User: An arginine sits in a loop of my target, a DUF2513 domain-containing protein from Bacillota, and a 70-residue minibinder is designed against the surrounding patch.

The target sequence is: MKLNQDCVRDALLAIEDIGTINNRLSLSDLLNTDFCKKYDINNLGYTVSKLLEAGFINASTINSLGGKGFIIRSITWDGHQFLDNIRDKDIWDKTKSIISKVSSVSLPILSDVAKNVLLQKLGLD

The starting binder is: SQEAKEKAAKIVAEGEKKLKERGITDPDDIDYYLFNYAVEAQKELGLSIEVREYALDIIEEIVEEAKKNQ

Co-folded model of the target and the binder:
Amino acid sequence: MKLNQDCVRDALLAIEDIGTINNRLSLSDLLNTDFCKKYDINNLGYTVSKLLEAGFINASTINSLGGKGFIIRSITWDGHQFLDNIRDKDIWDKTKSIISKVSSVSLPILSDVAKNVLLQKLGLD
Amino acid sequence: SQEAKEKAAKIVAEGEKKLKERGITDPDDIDYYLFNYAVEAQKELGLSIEVREYALDIIEEIVEEAKKNQ
């Protein structure tokens, strides 16, 4: 399954939005938000798994015969920095434009690109 | 509140009953089943987040006890 970059951003926005009142979030909690209701649960689960692997969220996985579940607890320090860099839509659109020049990038590379786009906009590169 | 704790206990007790009927004993399977049960019950019954958090605390204890019995 290919990573959906917009799903990455939308998942982080959803966790931030509902995580102020929920300490332990499920994929169904994210799907009920305006950010994530447009995604299917398999694509959202894949995105959450990659955010966990990249160290952008704190979560537990539950690997059962009934399926793979997540207990999402928080966004990490690195995840917050990434989210803050991509929160501005113009920064995000340019980041996607840059990475569209290659077939795929990892989340750490996506994050580095977004940081550089933000720094260039601020004249701090 | 005490009302939220009582509602949480009822949710978890019902989930445990269904868990036992299905013969689920592995701690990871218990965790998966009860976590999802409590989340869906809170949403379907329109219960507060406080109820859900108490239910999840109880579930954590159940899972830890199940791990001790492995």

How do they meet?

Advisor: All structures and binding outcomes here are computed predictions, not measurements. That arginine is the target's R24, and the binder's third helix lies against it through R52, E53, L56 and D57. The binder's second helix covers the target's S26, S28 and D29, along with a strand-and-loop region running from I62 to I71.

User: What does K43E+E53N do to the binder?

Advisor: It underperforms the starting design in silico, with no reliable placement on the target. The binder's K43 forms a salt bridge with the target's D29, and its E53 forms one with the target's R24. Glutamate at 43 would put like charges together, while asparagine at 53 removes a charge, so either could be responsible.

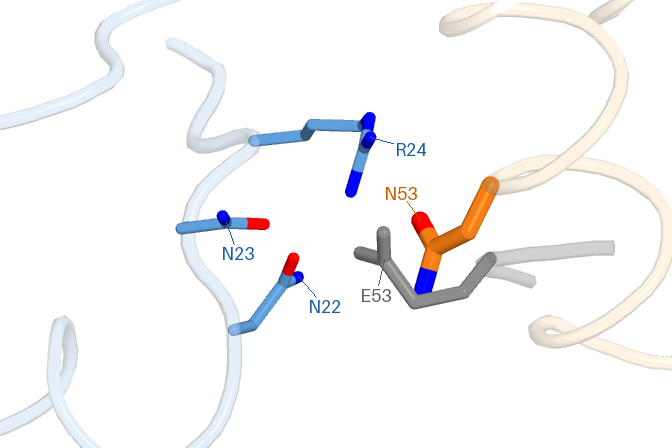
E53N near the target's N22, N23 and R24, with the old side chain gray, the new one orange and target residues blue. The close-ups each come from a single predicted structure, whose polar contacts are dashed; the text goes by what most predictions agree on, which may be fewer bonds.

User: What about K43L+I49M?

Advisor: This mutant scores below the start, and its position is uncertain. Leucine cannot reproduce lysine's hydrogen bond to the target's S28 or its charge pairing. Methionine also replaces the branched isoleucine resting against the target's N22, and the two effects cannot be separated.

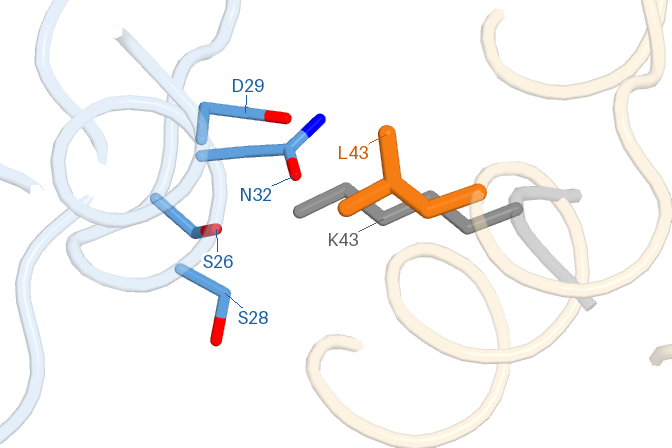
K43L with the target's S26, S28, D29 and N32.

User: And E53R+L56F, in the third helix?

Advisor: The pair underperforms in silico and yields no dependable complex. Both original residues touch the target's R24. Arginine at 53 probably repels it, and phenylalanine may crowd the space that leucine fills.

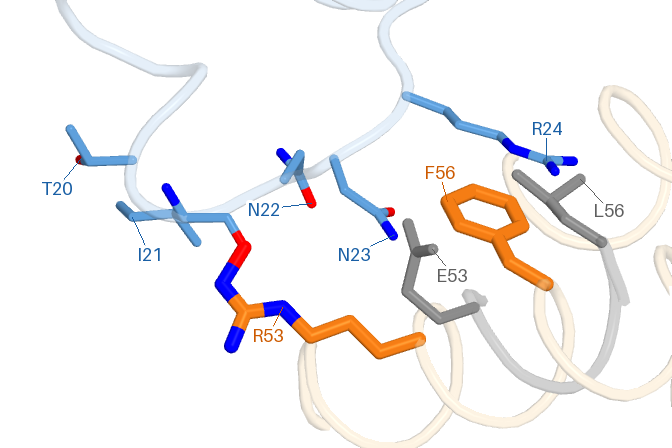
E53R+L56F beside the target's T20 through R24.

User: How does Y32N+E53W fare?

Advisor: It scores below the start, without settling into a clear pose. The binder's Y32 lies across the target's I62, S64, G66, G67 and G69. Glycines leave backbone exposed for a flat ring to cover, which asparagine is probably too small to do. Tryptophan meanwhile gives up the salt bridge to the target's R24.

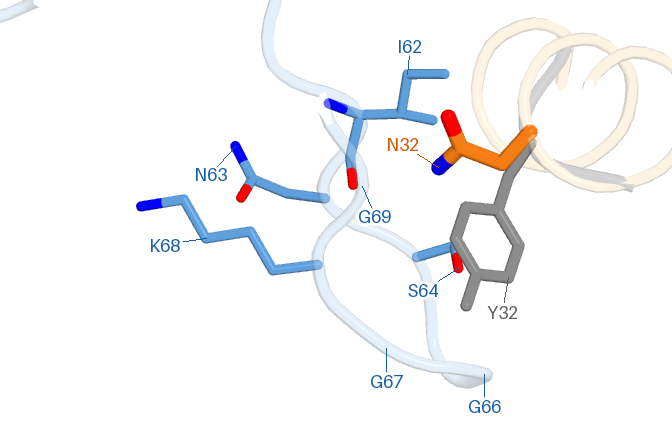
Y32N, laid onto the earlier design's pose, with the target's I62 through G69.

User: What happens with E53M+L56V?

Advisor: It underperforms in silico, and the docking is unreliable. Methionine has roughly glutamate's reach but no charge to offer the target's R24. Valine is shorter than leucine and less comfortable in a helix, so it may also contribute.

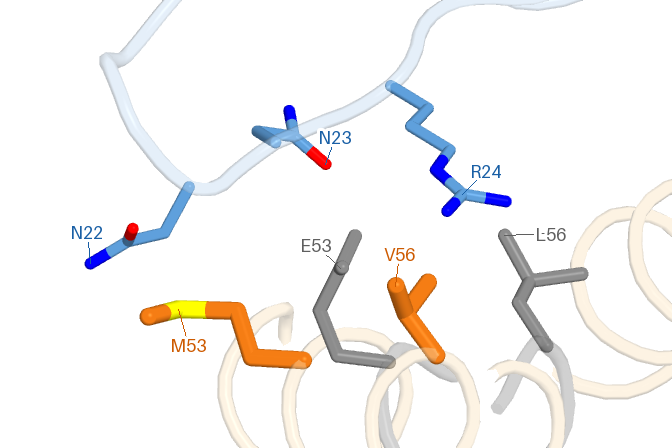
E53M+L56V next to the target's N22, N23 and R24.

User: And F35Y+E40R, in the second helix?

Advisor: That mutant scores below the start and has no trustworthy pose. The binder's F35 nestles against the target's S26, I62 and I71, a largely nonpolar spot that may not accommodate a hydroxyl. E40R also replaces a hydrogen-bond partner of the target's S28, so the cause is ambiguous.

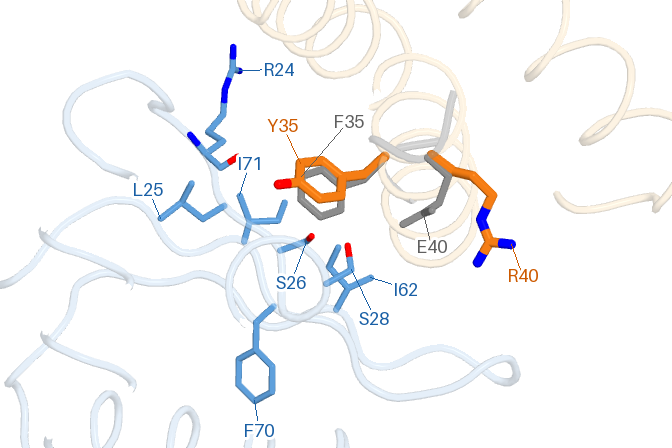
F35Y+E40R, overlaid on the earlier pose, with target residues including S26, S28, I62 and I71.

User: What does R52L do alone?

Advisor: It underperforms in silico, leaving the binder's placement unresolved. The binder's R52 hydrogen-bonds to the backbone of the target's R24 and forms a salt bridge with the target's D29. Leucine can do neither, which suggests that this long, charged side chain helps locate the helix.

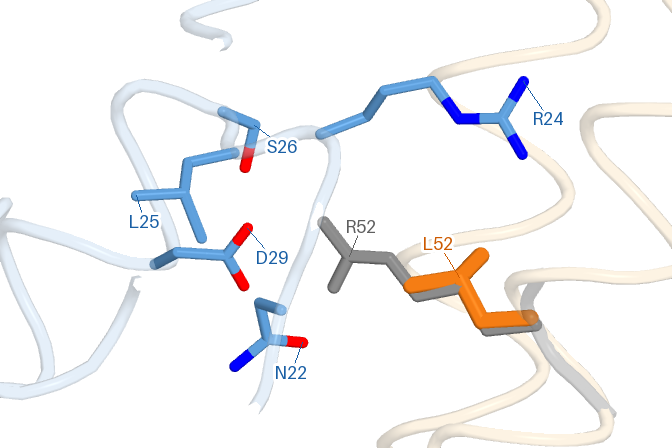
R52L, superimposed on the earlier pose, with the target's N22, R24, L25, S26 and D29.

User: How about Y32R?

Advisor: Y32R scores below the start, with no convincing arrangement of the chains. Arginine is large, but flexible and charged. The target's glycine-rich turn appears to prefer tyrosine's rigid, broad face.

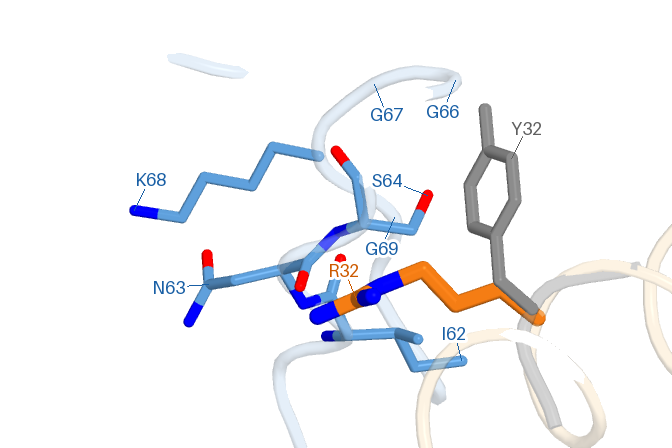
Y32R, placed on the earlier pose, beside the target's I62 through G69.

User: And K7L, in the first helix?

Advisor: It outperforms the start in silico and becomes the best design so far, so later mutants carry it. Neither lysine nor leucine makes a lasting contact with the target, so contacts don't explain the gain. Leucine might stabilize the binder's own fold, but that is conjecture.

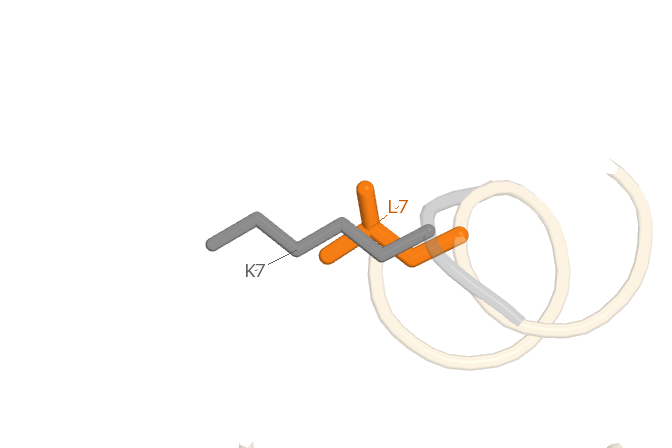
K7L, with no target residue close enough to be drawn.

User: What does D31I do on that background?

Advisor: It scores below the best design so far. The binder's D31 touches the target's I62, and isoleucine reaches I71 as well. However, the binder's V39 loses its contact with the target's S26. The added nonpolar contact may come at the price of shifting the helix.

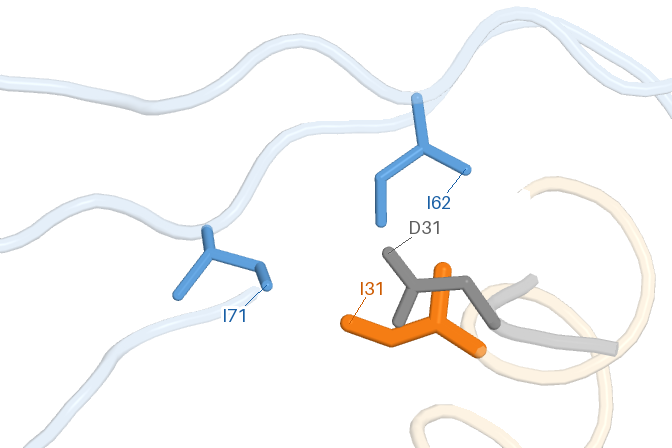
D31I with the target's I62 and I71.

User: What about K18W+K43R?

Advisor: This mutant underperforms the best design so far by a wide margin in silico, and no firm pose emerges. The binder's K18, in the first helix, has no regular target contact, though tryptophan there could disturb the fold. Arginine at 43 keeps a positive charge near the target's D29 but changes its shape. Neither mutation can be singled out.

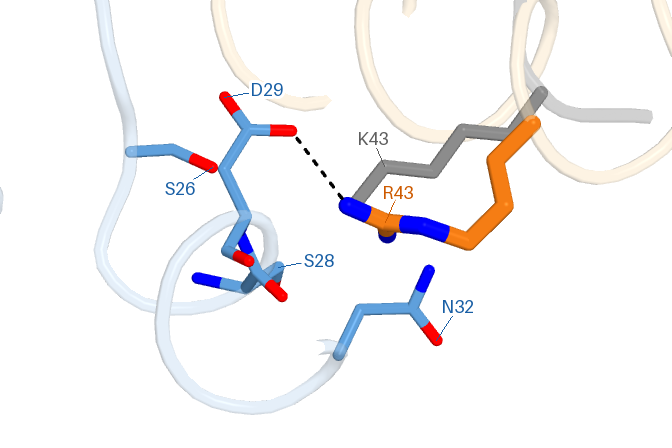
K43R alongside the target's S26, S28, D29 and N32.

User: And E53Q+E60D?

Advisor: It scores far below the best design so far, with the complex poorly defined. In the K7L design, the binder's E53 pairs with the target's R24, and its E60 with both R24 and R73. Glutamine removes one charge and aspartate shortens the reach of the other, plausibly weakening these salt bridges.

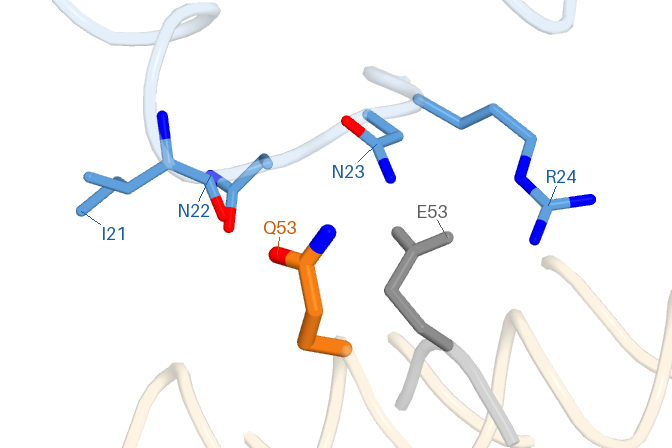
E53Q near the target's I21 through R24.

User: How does D31H+K43R turn out?

Advisor: It strongly outperforms the K7L design in silico, and both mutations are carried forward in the new best design so far. Histidine keeps the contact with the target's I62. Arginine keeps the hydrogen bond to the target's S28 and lies against N32, but no longer pairs with the target's D29.

Elsewhere, the binder's own D29 gains a hydrogen bond to the target's S64, while the binder's E53 gives up its contact with N23 and a hydrogen bond to R24's backbone. The gain may reflect a better overall seating, though neither mutation is tested alone. Arginine at 43 is evidently acceptable here, which casts some suspicion on K18W in the earlier pair.

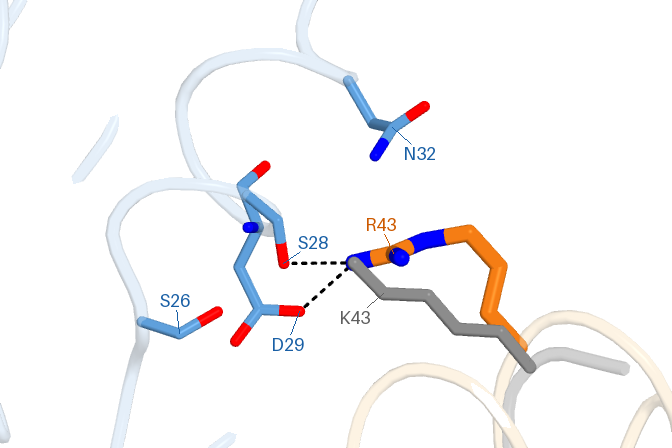
K43R with the target's S26, S28, D29 and N32.

User: What does Y32N+D57Q do from there?

Advisor: It scores well below the best design so far and cannot be placed with confidence. The binder's Y32 now hydrogen-bonds to the backbone of the target's G66 as well as covering the turn. Asparagine removes that ring, while glutamine at 57 removes a salt bridge to the target's R24. Both losses could matter.

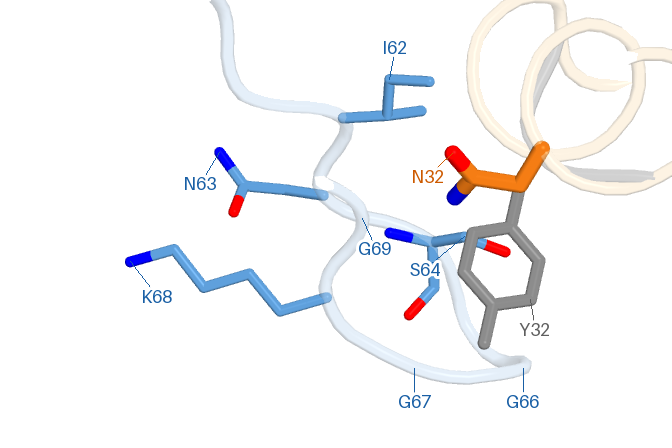
Y32N, laid onto the earlier pose, facing the target's I62 through G69.

User: And H31Y?

Advisor: It underperforms the best design so far heavily in silico. Tyrosine adds the target's I71 to histidine's contact with I62, and the binder's F35 now touches the target's R24. But the binder's V39 leaves the target's S26, just as with D31I. This suggests that a more hydrophobic side chain reaching toward I71 unseats the helix.

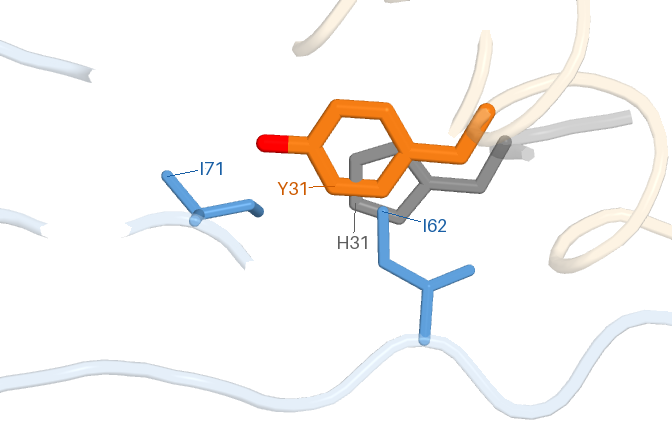
H31Y against the target's I62 and I71.

User: What about Y32H?

Advisor: This mutant scores below the best design so far. Histidine touches and hydrogen-bonds to the target's S64, but loses tyrosine's contacts with G66, G67 and G69. The hydrogen bond from the binder's D29 to that same serine also disappears. The smaller ring seems unable to span the turn.

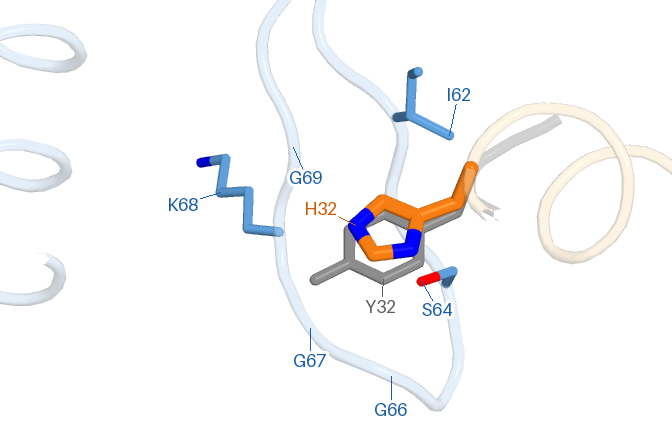
Y32H with the target's I62, S64 and G66 through G69.

User: How does D57K+E60Q fare?

Advisor: It underperforms the best design so far by a large margin in silico, with no credible binding pose. Both original residues form salt bridges with the target's R24. Reversing one charge and neutralizing the other probably makes this part of the helix inhospitable to the arginine.

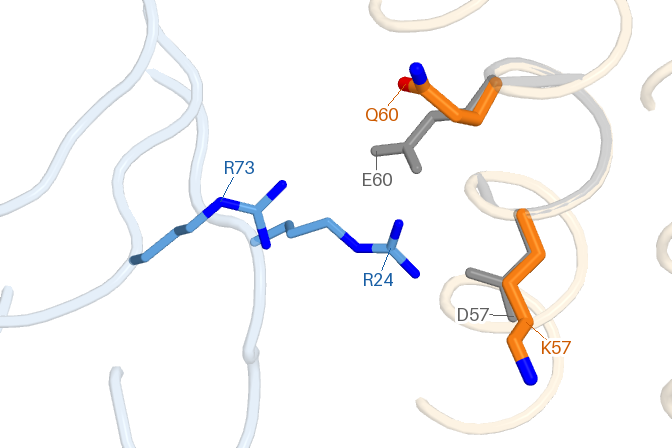
D57K+E60Q, overlaid on the earlier pose, with the target's R24 and R73.

User: And F35V?

Advisor: F35V scores far below the best design so far, and its location on the target is uncertain. The binder's phenylalanine lies against the target's S26 and I71. Valine is nonpolar too, but probably too short to fill that space, and it is a poorer helix former.

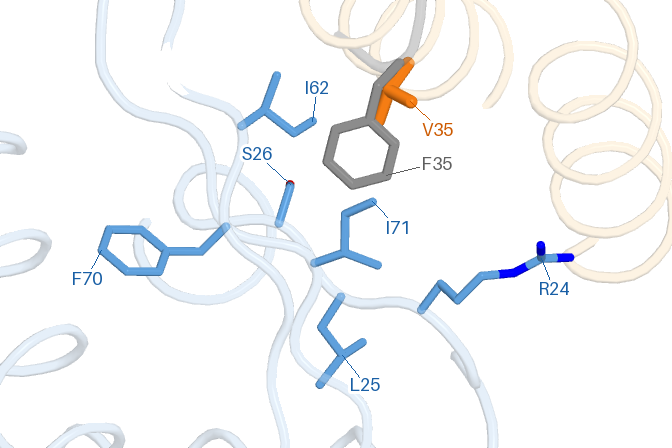
F35V, superimposed on the earlier pose, with the target's R24, L25, S26, I62, F70 and I71.

User: Which design is best overall?

Advisor: The one carrying K7L+D31H+K43R. It scores far above the start and has a confidently predicted interface, although whether it really binds is unknown.

Its sequence is: SQEAKELAAKIVAEGEKKLKERGITDPDDIHYYLFNYAVEAQRELGLSIEVREYALDIIEEIVEEAKKNQ

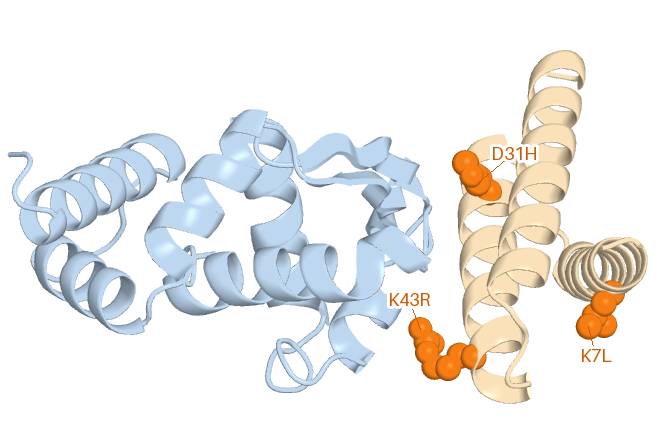
The whole final complex, with the target pale blue, the binder pale orange and the side chains that differ from the start as orange spheres.

User: So what does this target want from a binder?

Advisor: Around the target's R24, the predictions favor acidic side chains at binder positions 53, 57 and 60, with L56 resting against the arginine and I49 against the target's I21 and N22. Every mutant that removes one of those charges scores lower, though each also carries another mutation. Binder position 52 favors arginine, which links the backbone of the target's R24 to the target's D29.

On the second helix, they favor tyrosine at 32 across the target's glycine-rich turn, with the binder's D29 hydrogen-bonding to S64 and the backbone of L65. Phenylalanine at 35 covers the target's S26 and I71, and the binder's V39 also meets S26. Histidine at 31, against the target's I62, is favored in combination with arginine at 43, by the target's S28 and N32. Leucine at 7 helps without a steady target contact.

The predictions argue against neutralizing or reversing the charges around the target's R24, putting leucine at binder position 52, or shrinking or replacing the rings at 32 and 35. They also disfavor isoleucine or tyrosine at 31, where extra hydrophobic contact with the target comes with a poorer outcome.